Nanobody variants against Enterococcus YerC/YecD

The target is the TrpR-related protein YerC/YecD from Enterococcus, or possibly one domain of it.

Target sequence: MKIDKIQDGHGDEFFRSLLALETLEDCYNYFDDLMTLKELDSMIQRFEVAKLLVLNKTYSDISEATGSSTTTISRVKRILDEGNGGLLEMVHRIDEQDDRELHR

Starting nanobody (VHH) sequence: QVQLQESGGGLVQPGGSLRLSCAASGFDLRENNNYWVRQAPEKGLEWVSTISGGDGSTYYKESVKGRFTVSRDNAKNTLYLQMNSLKPEDAAQYYCATPLDTGYGHMRTYRGQGTQVTVSS

Folding the sequences together gives this model.
Amino acid sequence: MKIDKIQDGHGDEFFRSLLALETLEDCYNYFDDLMTLKELDSMIQRFEVAKLLVLNKTYSDISEATGSSTTTISRVKRILDEGNGGLLEMVHRIDEQDDRELHR
Amino acid sequence: QVQLQESGGGLVQPGGSLRLSCAASGFDLRENNNYWVRQAPEKGLEWVSTISGGDGSTYYKESVKGRFTVSRDNAKNTLYLQMNSLKPEDAAQYYCATPLDTGYGHMRTYRGQGTQVTVSS
């Protein structure tokens, strides 16, 4: 895995902090403090690209909908198709929660 | 009506083989990305394999590469997963899953009731 290089006590502690988030409000508060808006927008954009790729949308449609470059879209597609499955699995898990009406 | 129905699960010994089937109706498998996912007790859904709706490219989770093969019969609108060299860690409820756009930006992933794969020690 690519993150093997940060897999020490610091990496584990950070990821455990993510597991401690309990509400959507917790997520917004934590990441608003932790990251710049640009960093957060970039992560959100990659997640939106992933959802549209899972729906088999064309690169043209995805670029128009998200503002992403074809280079970004290609990177996300490679991750979905050839990665560890973490992003793909999360897209499916969030879809199940959205189907039960996670609003706002 | 969109429906997916999995079949072909069962009890096998380690090293054995099973072939899962997923019959789809109400939509065309060829035009959508199709996935095999699995779920062991008290775990989330785990991605196993993908067959792309566009060019039919196939992708696999590393732990099943070389042992599992996904395929699609477009005439029967049926998805298959050939599972060889099965291990105890492969035991799970297996689902075929197809995300569909249910309206501008809204996604719903359809799956059936699943089929159980049990690998005895």
């Amino acid at each position: 895995m690519k993150i093997d290089k940060i897999q020490d006590g610091h990496g584990d502690e950070f990821f455990r902090s993510l597991l401690a988030l309990e509400t959507l409000e917790d997520c917004y508060n934590y990441f608003d403090d932790l990251m710049t808006l640009k960093e957060l927008d970039s992560m959100i954009q990659r997640f939106e690209v992933a959802k549209l790729l899972v729906l088999n949308k064309t690169y043209s449609d995805i670029s128009e909908a998200t503002g992403s470059s074809t280079t970004t879209i290609s990177r996300v597609k490679r991750i979905l198709d050839e990665g560890n499955g973490g992003l793909l699995e999360m897209v499916h898990r969030i879809d199940e929660q959205d189907d039960r009406e996670l609003h706002r | 009506q969109v429906q997916l129905q999995e079949s072909g699960g069962g009890l096998v010994q380690p090293g054995g083989s099973l072939r899962l089937s997923c019959a789809a109706s109400g939509f065309d498998l060829r035009e959508n990305n199709n996935y095999w996912v699995r779920q062991a007790p008290e775990k989330g859904l785990e991605w196993v394999s993908t067959i792309s709706g566009g060019d039919g490219s196939t992708y696999y989770k590393e732990s099943v590469k070389g042992r599992f093969t996904v395929s699609r019969d477009n005439a029967k609108n049926t998805l298959y997963l050939q599972m060889n060299s099965l291990k105890p860690e492969d035991a799970a409820q297996y689902y075929c899953a197809t995300p569909l756009d249910t309206g501008y930006g809204h996604m719903r992933t359809y799956r059936g009731q699943g089929t159980q794969v049990t690998v005895s020690s």

The site on the target is mostly helical. It takes in K51 to L55, the loop residues N56 and K57, A65, and much of the stretch from D81 to H103. Numbering is sequential along each chain and follows no antibody scheme. All structures and outcomes here are computed, not measured, and real binding may differ. Each round edits the best design so far, called the parent.

Round 1. Binder G105, in CDR3, has no steady contact with the target. Is the G105→Y variant predicted to bind more strongly or more weakly than the parent? Result: More strongly, and it becomes the parent. The tyrosine lies against target L52, K57 and A65, so the gain probably comes from having a side chain that reaches a surface glycine leaves bare.

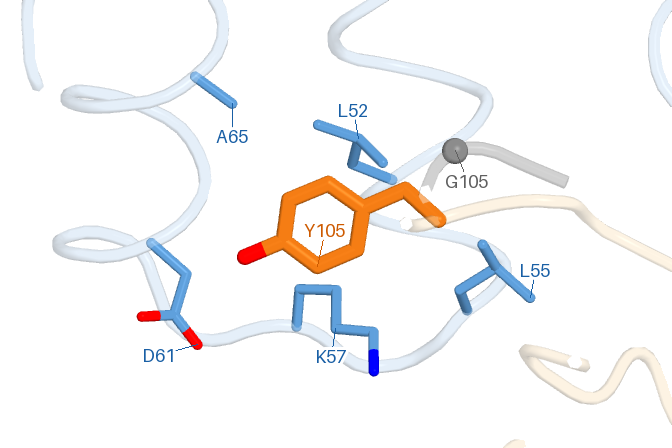
G105→Y, with the old residue in gray, the new one in orange, and target residues including L52, K57 and A65 in blue. Throughout, dashed lines are the polar contacts of just the one model drawn; some don't hold up in repeat predictions, and the text doesn't count them.

Round 2. Binder N33, in CDR1, hydrogen-bonds to the backbone of target L53 and V54 and rests against N56. Binder R108, in CDR3, forms a salt bridge with target D99 and a hydrogen bond with H103. Is the expected effect of N33→D + R108→H on affinity positive, negative, or null? Result: Strongly negative, and the parent stays. No reliable bound structure emerges. Aspartate lacks the amide that donates hydrogen bonds, and histidine is shorter than arginine and mostly uncharged, so either edit could be responsible.

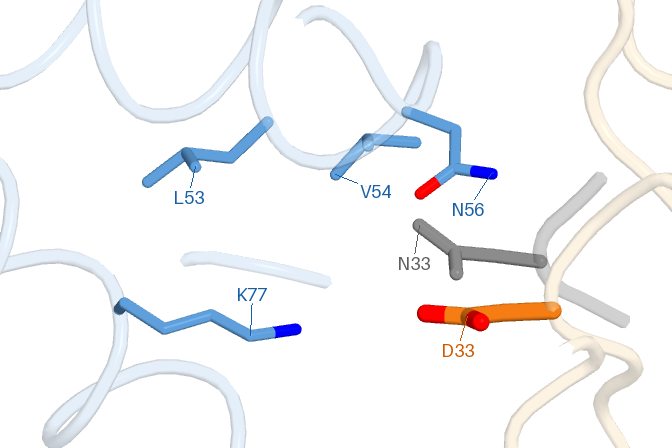
N33→D beside target L53, V54, N56 and K77.

Round 3. Binder Y35, in CDR1, sits against target V54, L88 and H92. Is modelled binding preserved, improved, or reduced following Y35→V? Result: Greatly reduced, so tyrosine is kept. The variant cannot be placed on the target with confidence. Valine is hydrophobic but probably too short to span this largely nonpolar patch.

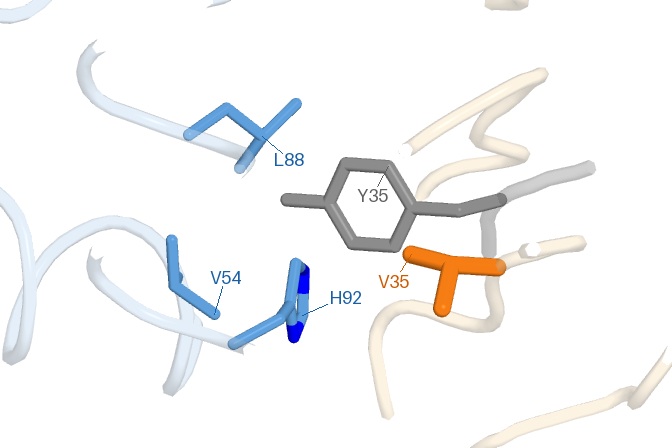
Y35→V with target V54, L88 and H92.

Round 4. Binder E31, in CDR1, hydrogen-bonds through its backbone to target N56. Does E31→N give a stronger or weaker predicted binder? Result: Neither; it is about on par with the parent, which stays. The bond survives, as suits a contact that does not use the side chain. Elsewhere, binder Y59 gains a hydrogen bond to target D81, with no evident benefit.

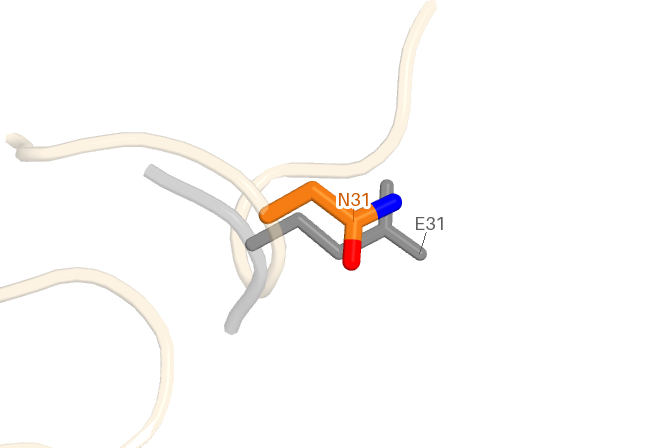
E31→N, with no target residue near enough to be drawn.

Round 5. Binder D101, in CDR3, touches target L55 and forms a salt bridge with K57. Is the computed effect of D101→N on affinity positive, negative, or null? Result: Negative by a wide margin, and the edit is dropped. The complex becomes too uncertain to read contacts from. Since asparagine is nearly the same size but neutral, the charge opposite target K57 is probably what matters.

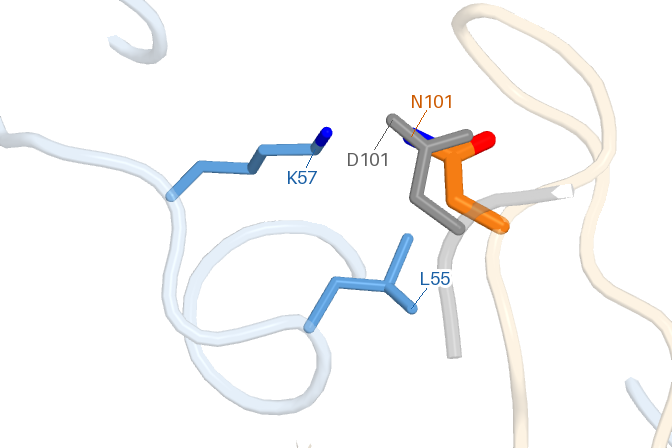
D101→N next to target L55 and K57.

Round 6. In the binder's CDR3, H106 makes no lasting contact, while M107 nestles against target V54, L55, V91 and D95. Is binding expected to be preserved, improved, or reduced following H106→R + M107→Y? Result: Sharply reduced, and neither edit is kept. There is no dependable pose. A rigid ring may fit poorly where flexible methionine lies, though this pair alone cannot separate that from the added charge.

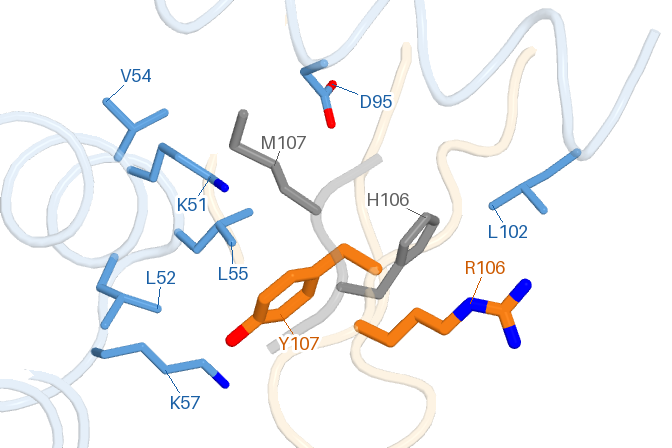
H106→R + M107→Y near target residues including V54, L55 and D95.

Round 7. Binder Y105 covers target L52, K57 and A65, and its neighbour H106 has no regular partner. Is Y105→S + H106→W predicted to bind more strongly or more weakly than the parent? Result: Far more weakly, so the parent stands. The variant's placement is uncertain. Serine may be too small to reach target L52, tryptophan may be too bulky for the loop, or both.

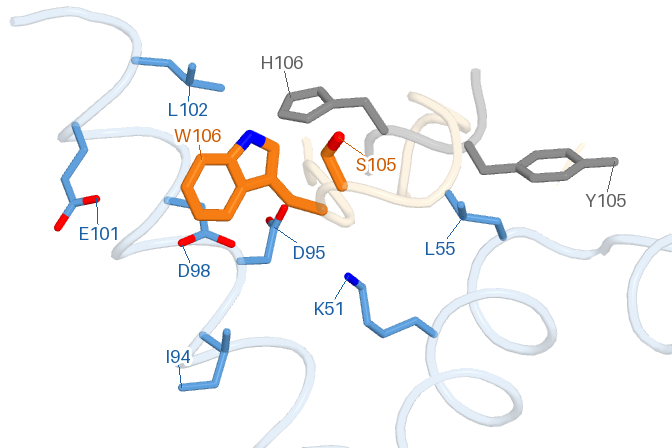
Y105→S + H106→W laid onto the parent's pose, with target residues including K51, L55, D95 and L102.

Round 8. Binder N33 bonds to the backbone of target L53 and V54, and binder Y59, in CDR2, leans on target D81 and E82. Is the modelled effect of N33→D + Y59→R on affinity positive, negative, or null? Result: Heavily negative, and both edits are discarded. No trustworthy arrangement is found, although arginine might seem suited to two acidic neighbours. Both variants carrying N33→D fare badly, which casts suspicion on that edit without isolating it.

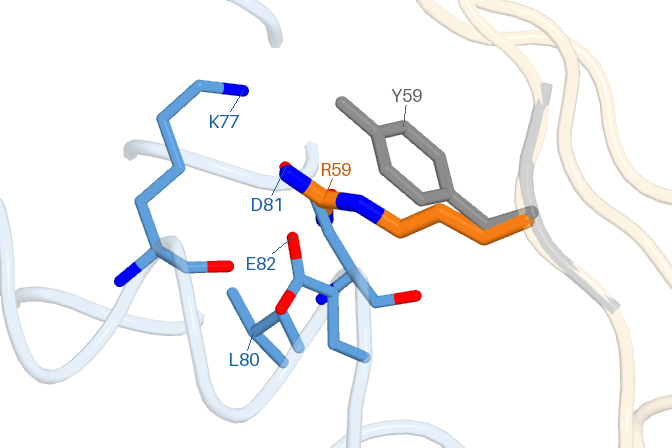
Y59→R laid onto the parent's pose, near target K77, L80, D81 and E82.

Round 9. The parent still holds the backbone of target L53 and V54 through its N33, and meets target L52, K57 and A65 through its Y105. Is predicted binding preserved, improved, or reduced following N33→Y + Y105→N? Result: Much reduced, leaving the parent unchanged. The new contacts cannot be assigned reliably. Replacing a small hydrogen-bonding amide with a large ring at binder position 33 is a plausible cause, but the edits are not tested apart.

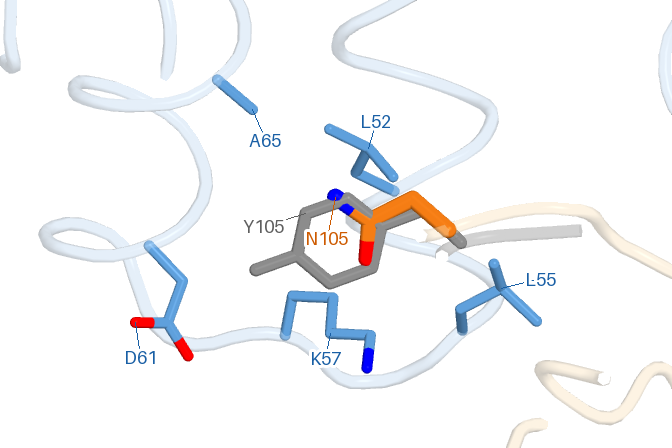
Y105→N among target L52, L55, K57, D61 and A65.

Round 10. Binder M107 lies against target V54, L55, V91 and D95. Does M107→Y alone make a stronger or weaker binder in the prediction? Result: A far weaker one, so methionine stays. No convincing complex forms, showing that this edit is enough to account for the loss in round 6. These mostly aliphatic surroundings probably accommodate a slender, flexible chain better than a broad ring with a hydroxyl.

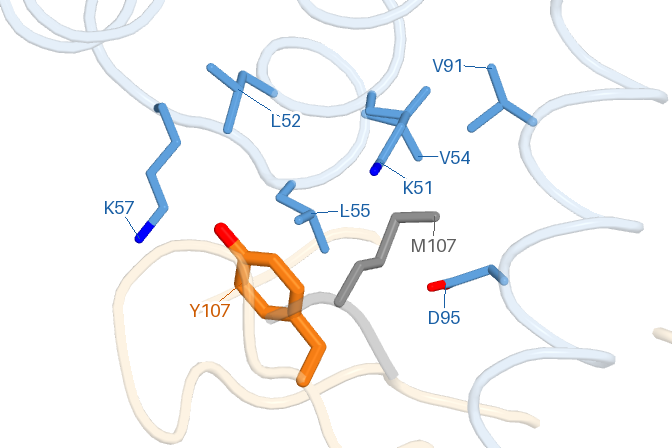
M107→Y with target residues including V54, L55, V91 and D95.

Round 11. Binder M107 occupies that same patch, and binder R108 reaches target D99 and H103. Is the expected effect of M107→V + R108→N on affinity positive, negative, or null? Result: Strongly negative, and the parent is retained. The binding geometry is unresolved. Valine may lack methionine's reach, and asparagine cannot form a salt bridge, but each edit's share is unknown.

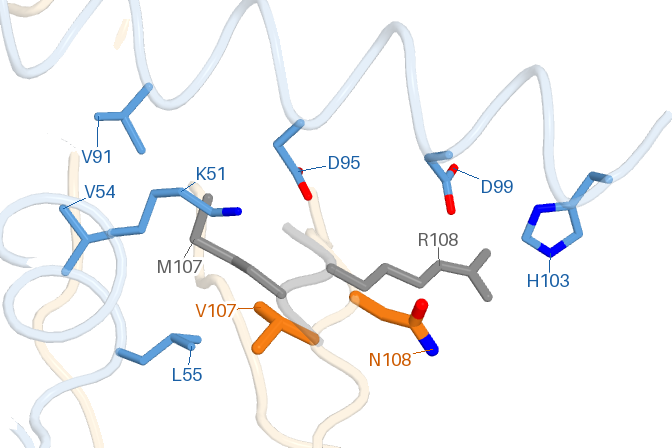
M107→V + R108→N laid onto the parent's pose, with target residues including L55, V91, D99 and H103.

Round 12. Binder G53, in CDR2, only grazes target N56, while binder Y105 contacts target L52, K57 and A65. Is computed binding preserved, improved, or reduced following G53→A + Y105→N? Result: Improved, and both edits pass into the new parent. Binder A53 settles against target N56 as binder N33 loses that contact. Binder N105 keeps only target L52, and binder E46 comes close to the like-charged target E89. These contacts do not readily explain the gain. Asparagine is evidently acceptable at binder position 105, however, which points to N33→Y as the trouble in round 9.

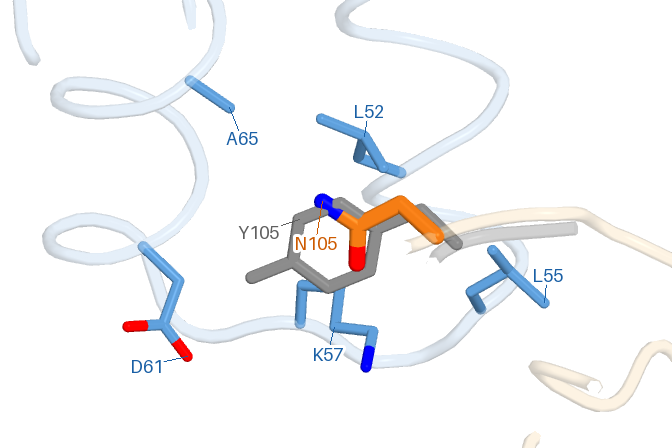
Y105→N facing target residues including L52, K57 and A65.

Round 13. Binder D28, in CDR1, has no persistent contact. Binder T109, in CDR3, hydrogen-bonds to target D95 through both backbone and side chain. Is D28→T + T109→I predicted to be a stronger or weaker binder than the parent? Result: Stronger, and it takes over as parent. Binder I109 keeps the backbone bond and fits against target V91, H92 and D95, while binder M107 gains contact with target K51. Added nonpolar packing plausibly outweighs the lost hydroxyl bond. Binder T28 still makes no steady contact, though an indirect contribution cannot be excluded.

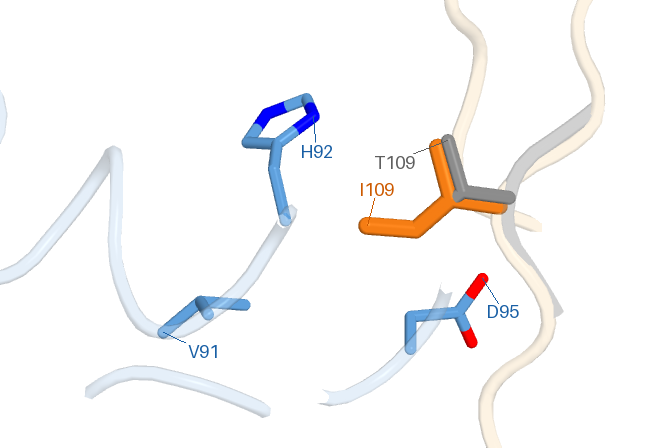
T109→I beside target V91, H92 and D95.

Round 14. In this parent, binder A53 only brushes target N56. Is the modelled effect of A53→G on affinity positive, negative, or null? Result: Roughly null, so alanine remains. Glycine makes similarly faint contact, and binder N33 again rests on target N56. The methyl group seems to matter little, suggesting that Y105→N drives the gain in round 12, although the parent has since changed.

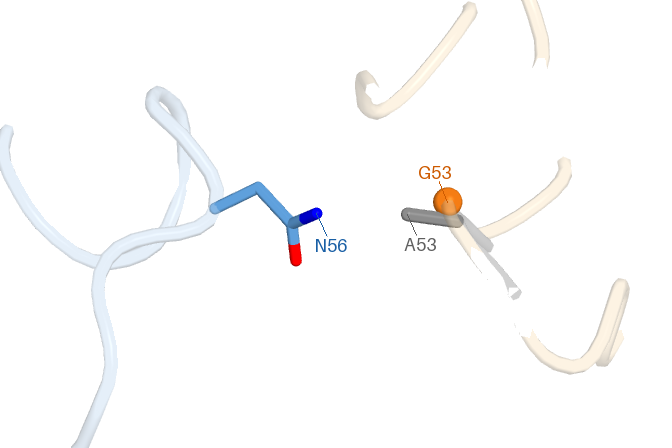
A53→G next to target N56.

Round 15. Binder A53 skims target N56, and binder D101 lies against target L55 while pairing with K57. Is binding expected to be preserved, improved, or reduced following A53→T + D101→Y? Result: Severely reduced, and neither edit is carried forward. The nanobody has no well-defined position. Loss of the salt bridge would agree with round 5, though the bulk of either new residue may add to the harm.

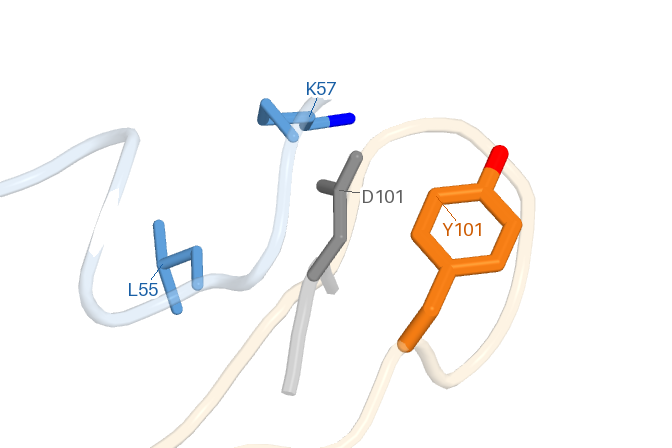
D101→Y with target L55 and K57.

Round 16. Binder Y35 contacts target V54, L88 and H92, and binder Y59 lies along target D81 and E82. Is Y35→L + Y59→N a stronger or weaker predicted binder than the parent? Result: Weaker, and both tyrosines stay. Binder L35 scarcely reaches target L88 and H92, and binder N59 retains only target D81. Both smaller side chains cover less surface, a likely reason that agrees with round 3, though neither edit is isolated.

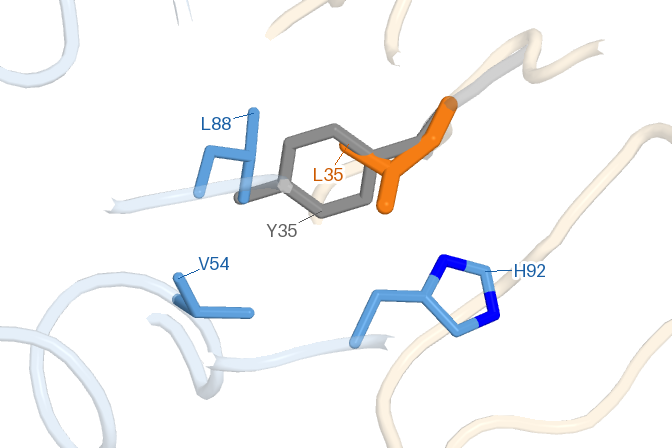
Y35→L near target V54, L88 and H92.

The best design overall comes from round 13 and differs from the start by D28→T + G53→A + G105→N + T109→I. It is predicted to bind far better than the start, with moderate confidence in the modelled interface.

Final sequence: QVQLQESGGGLVQPGGSLRLSCAASGFTLRENNNYWVRQAPEKGLEWVSTISAGDGSTYYKESVKGRFTVSRDNAKNTLYLQMNSLKPEDAAQYYCATPLDTGYNHMRIYRGQGTQVTVSS

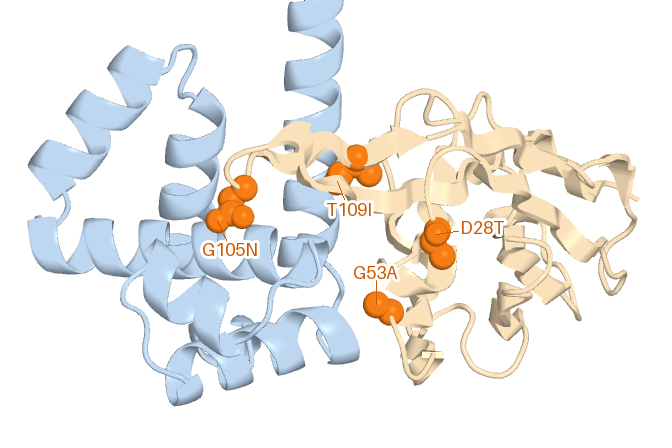
The whole final complex, with the target in pale blue, the binder in pale orange, and side chains that differ from the start as orange spheres.

For this target, the predictions favor a binder that covers the nonpolar surface around target V54, L55, L88 and V91 with well-matched shapes. That means a large aromatic at binder position 35, flexible methionine at 107 and, probably, isoleucine at 109. At binder position 105 they favor a side chain that reaches target L52: tyrosine improves on glycine, and the best design has asparagine.

Around that surface, they favor a negative charge at binder position 101, opposite target K57. Paired edits also suggest keeping binder N33 for bonds to the target backbone, binder R108 opposite target D99, and binder Y59 against target D81 and E82. The framework takes part too, with binder W47 on target G85, L88 and E89 and binder K61 paired with target E89, though neither is varied. Binder positions 31 and 53 tolerate the modest single swaps tried.

The changes the predictions disfavor in the binder are shrinking Y35, neutralizing D101, putting tyrosine in place of M107 and, less certainly, giving up the amide of N33.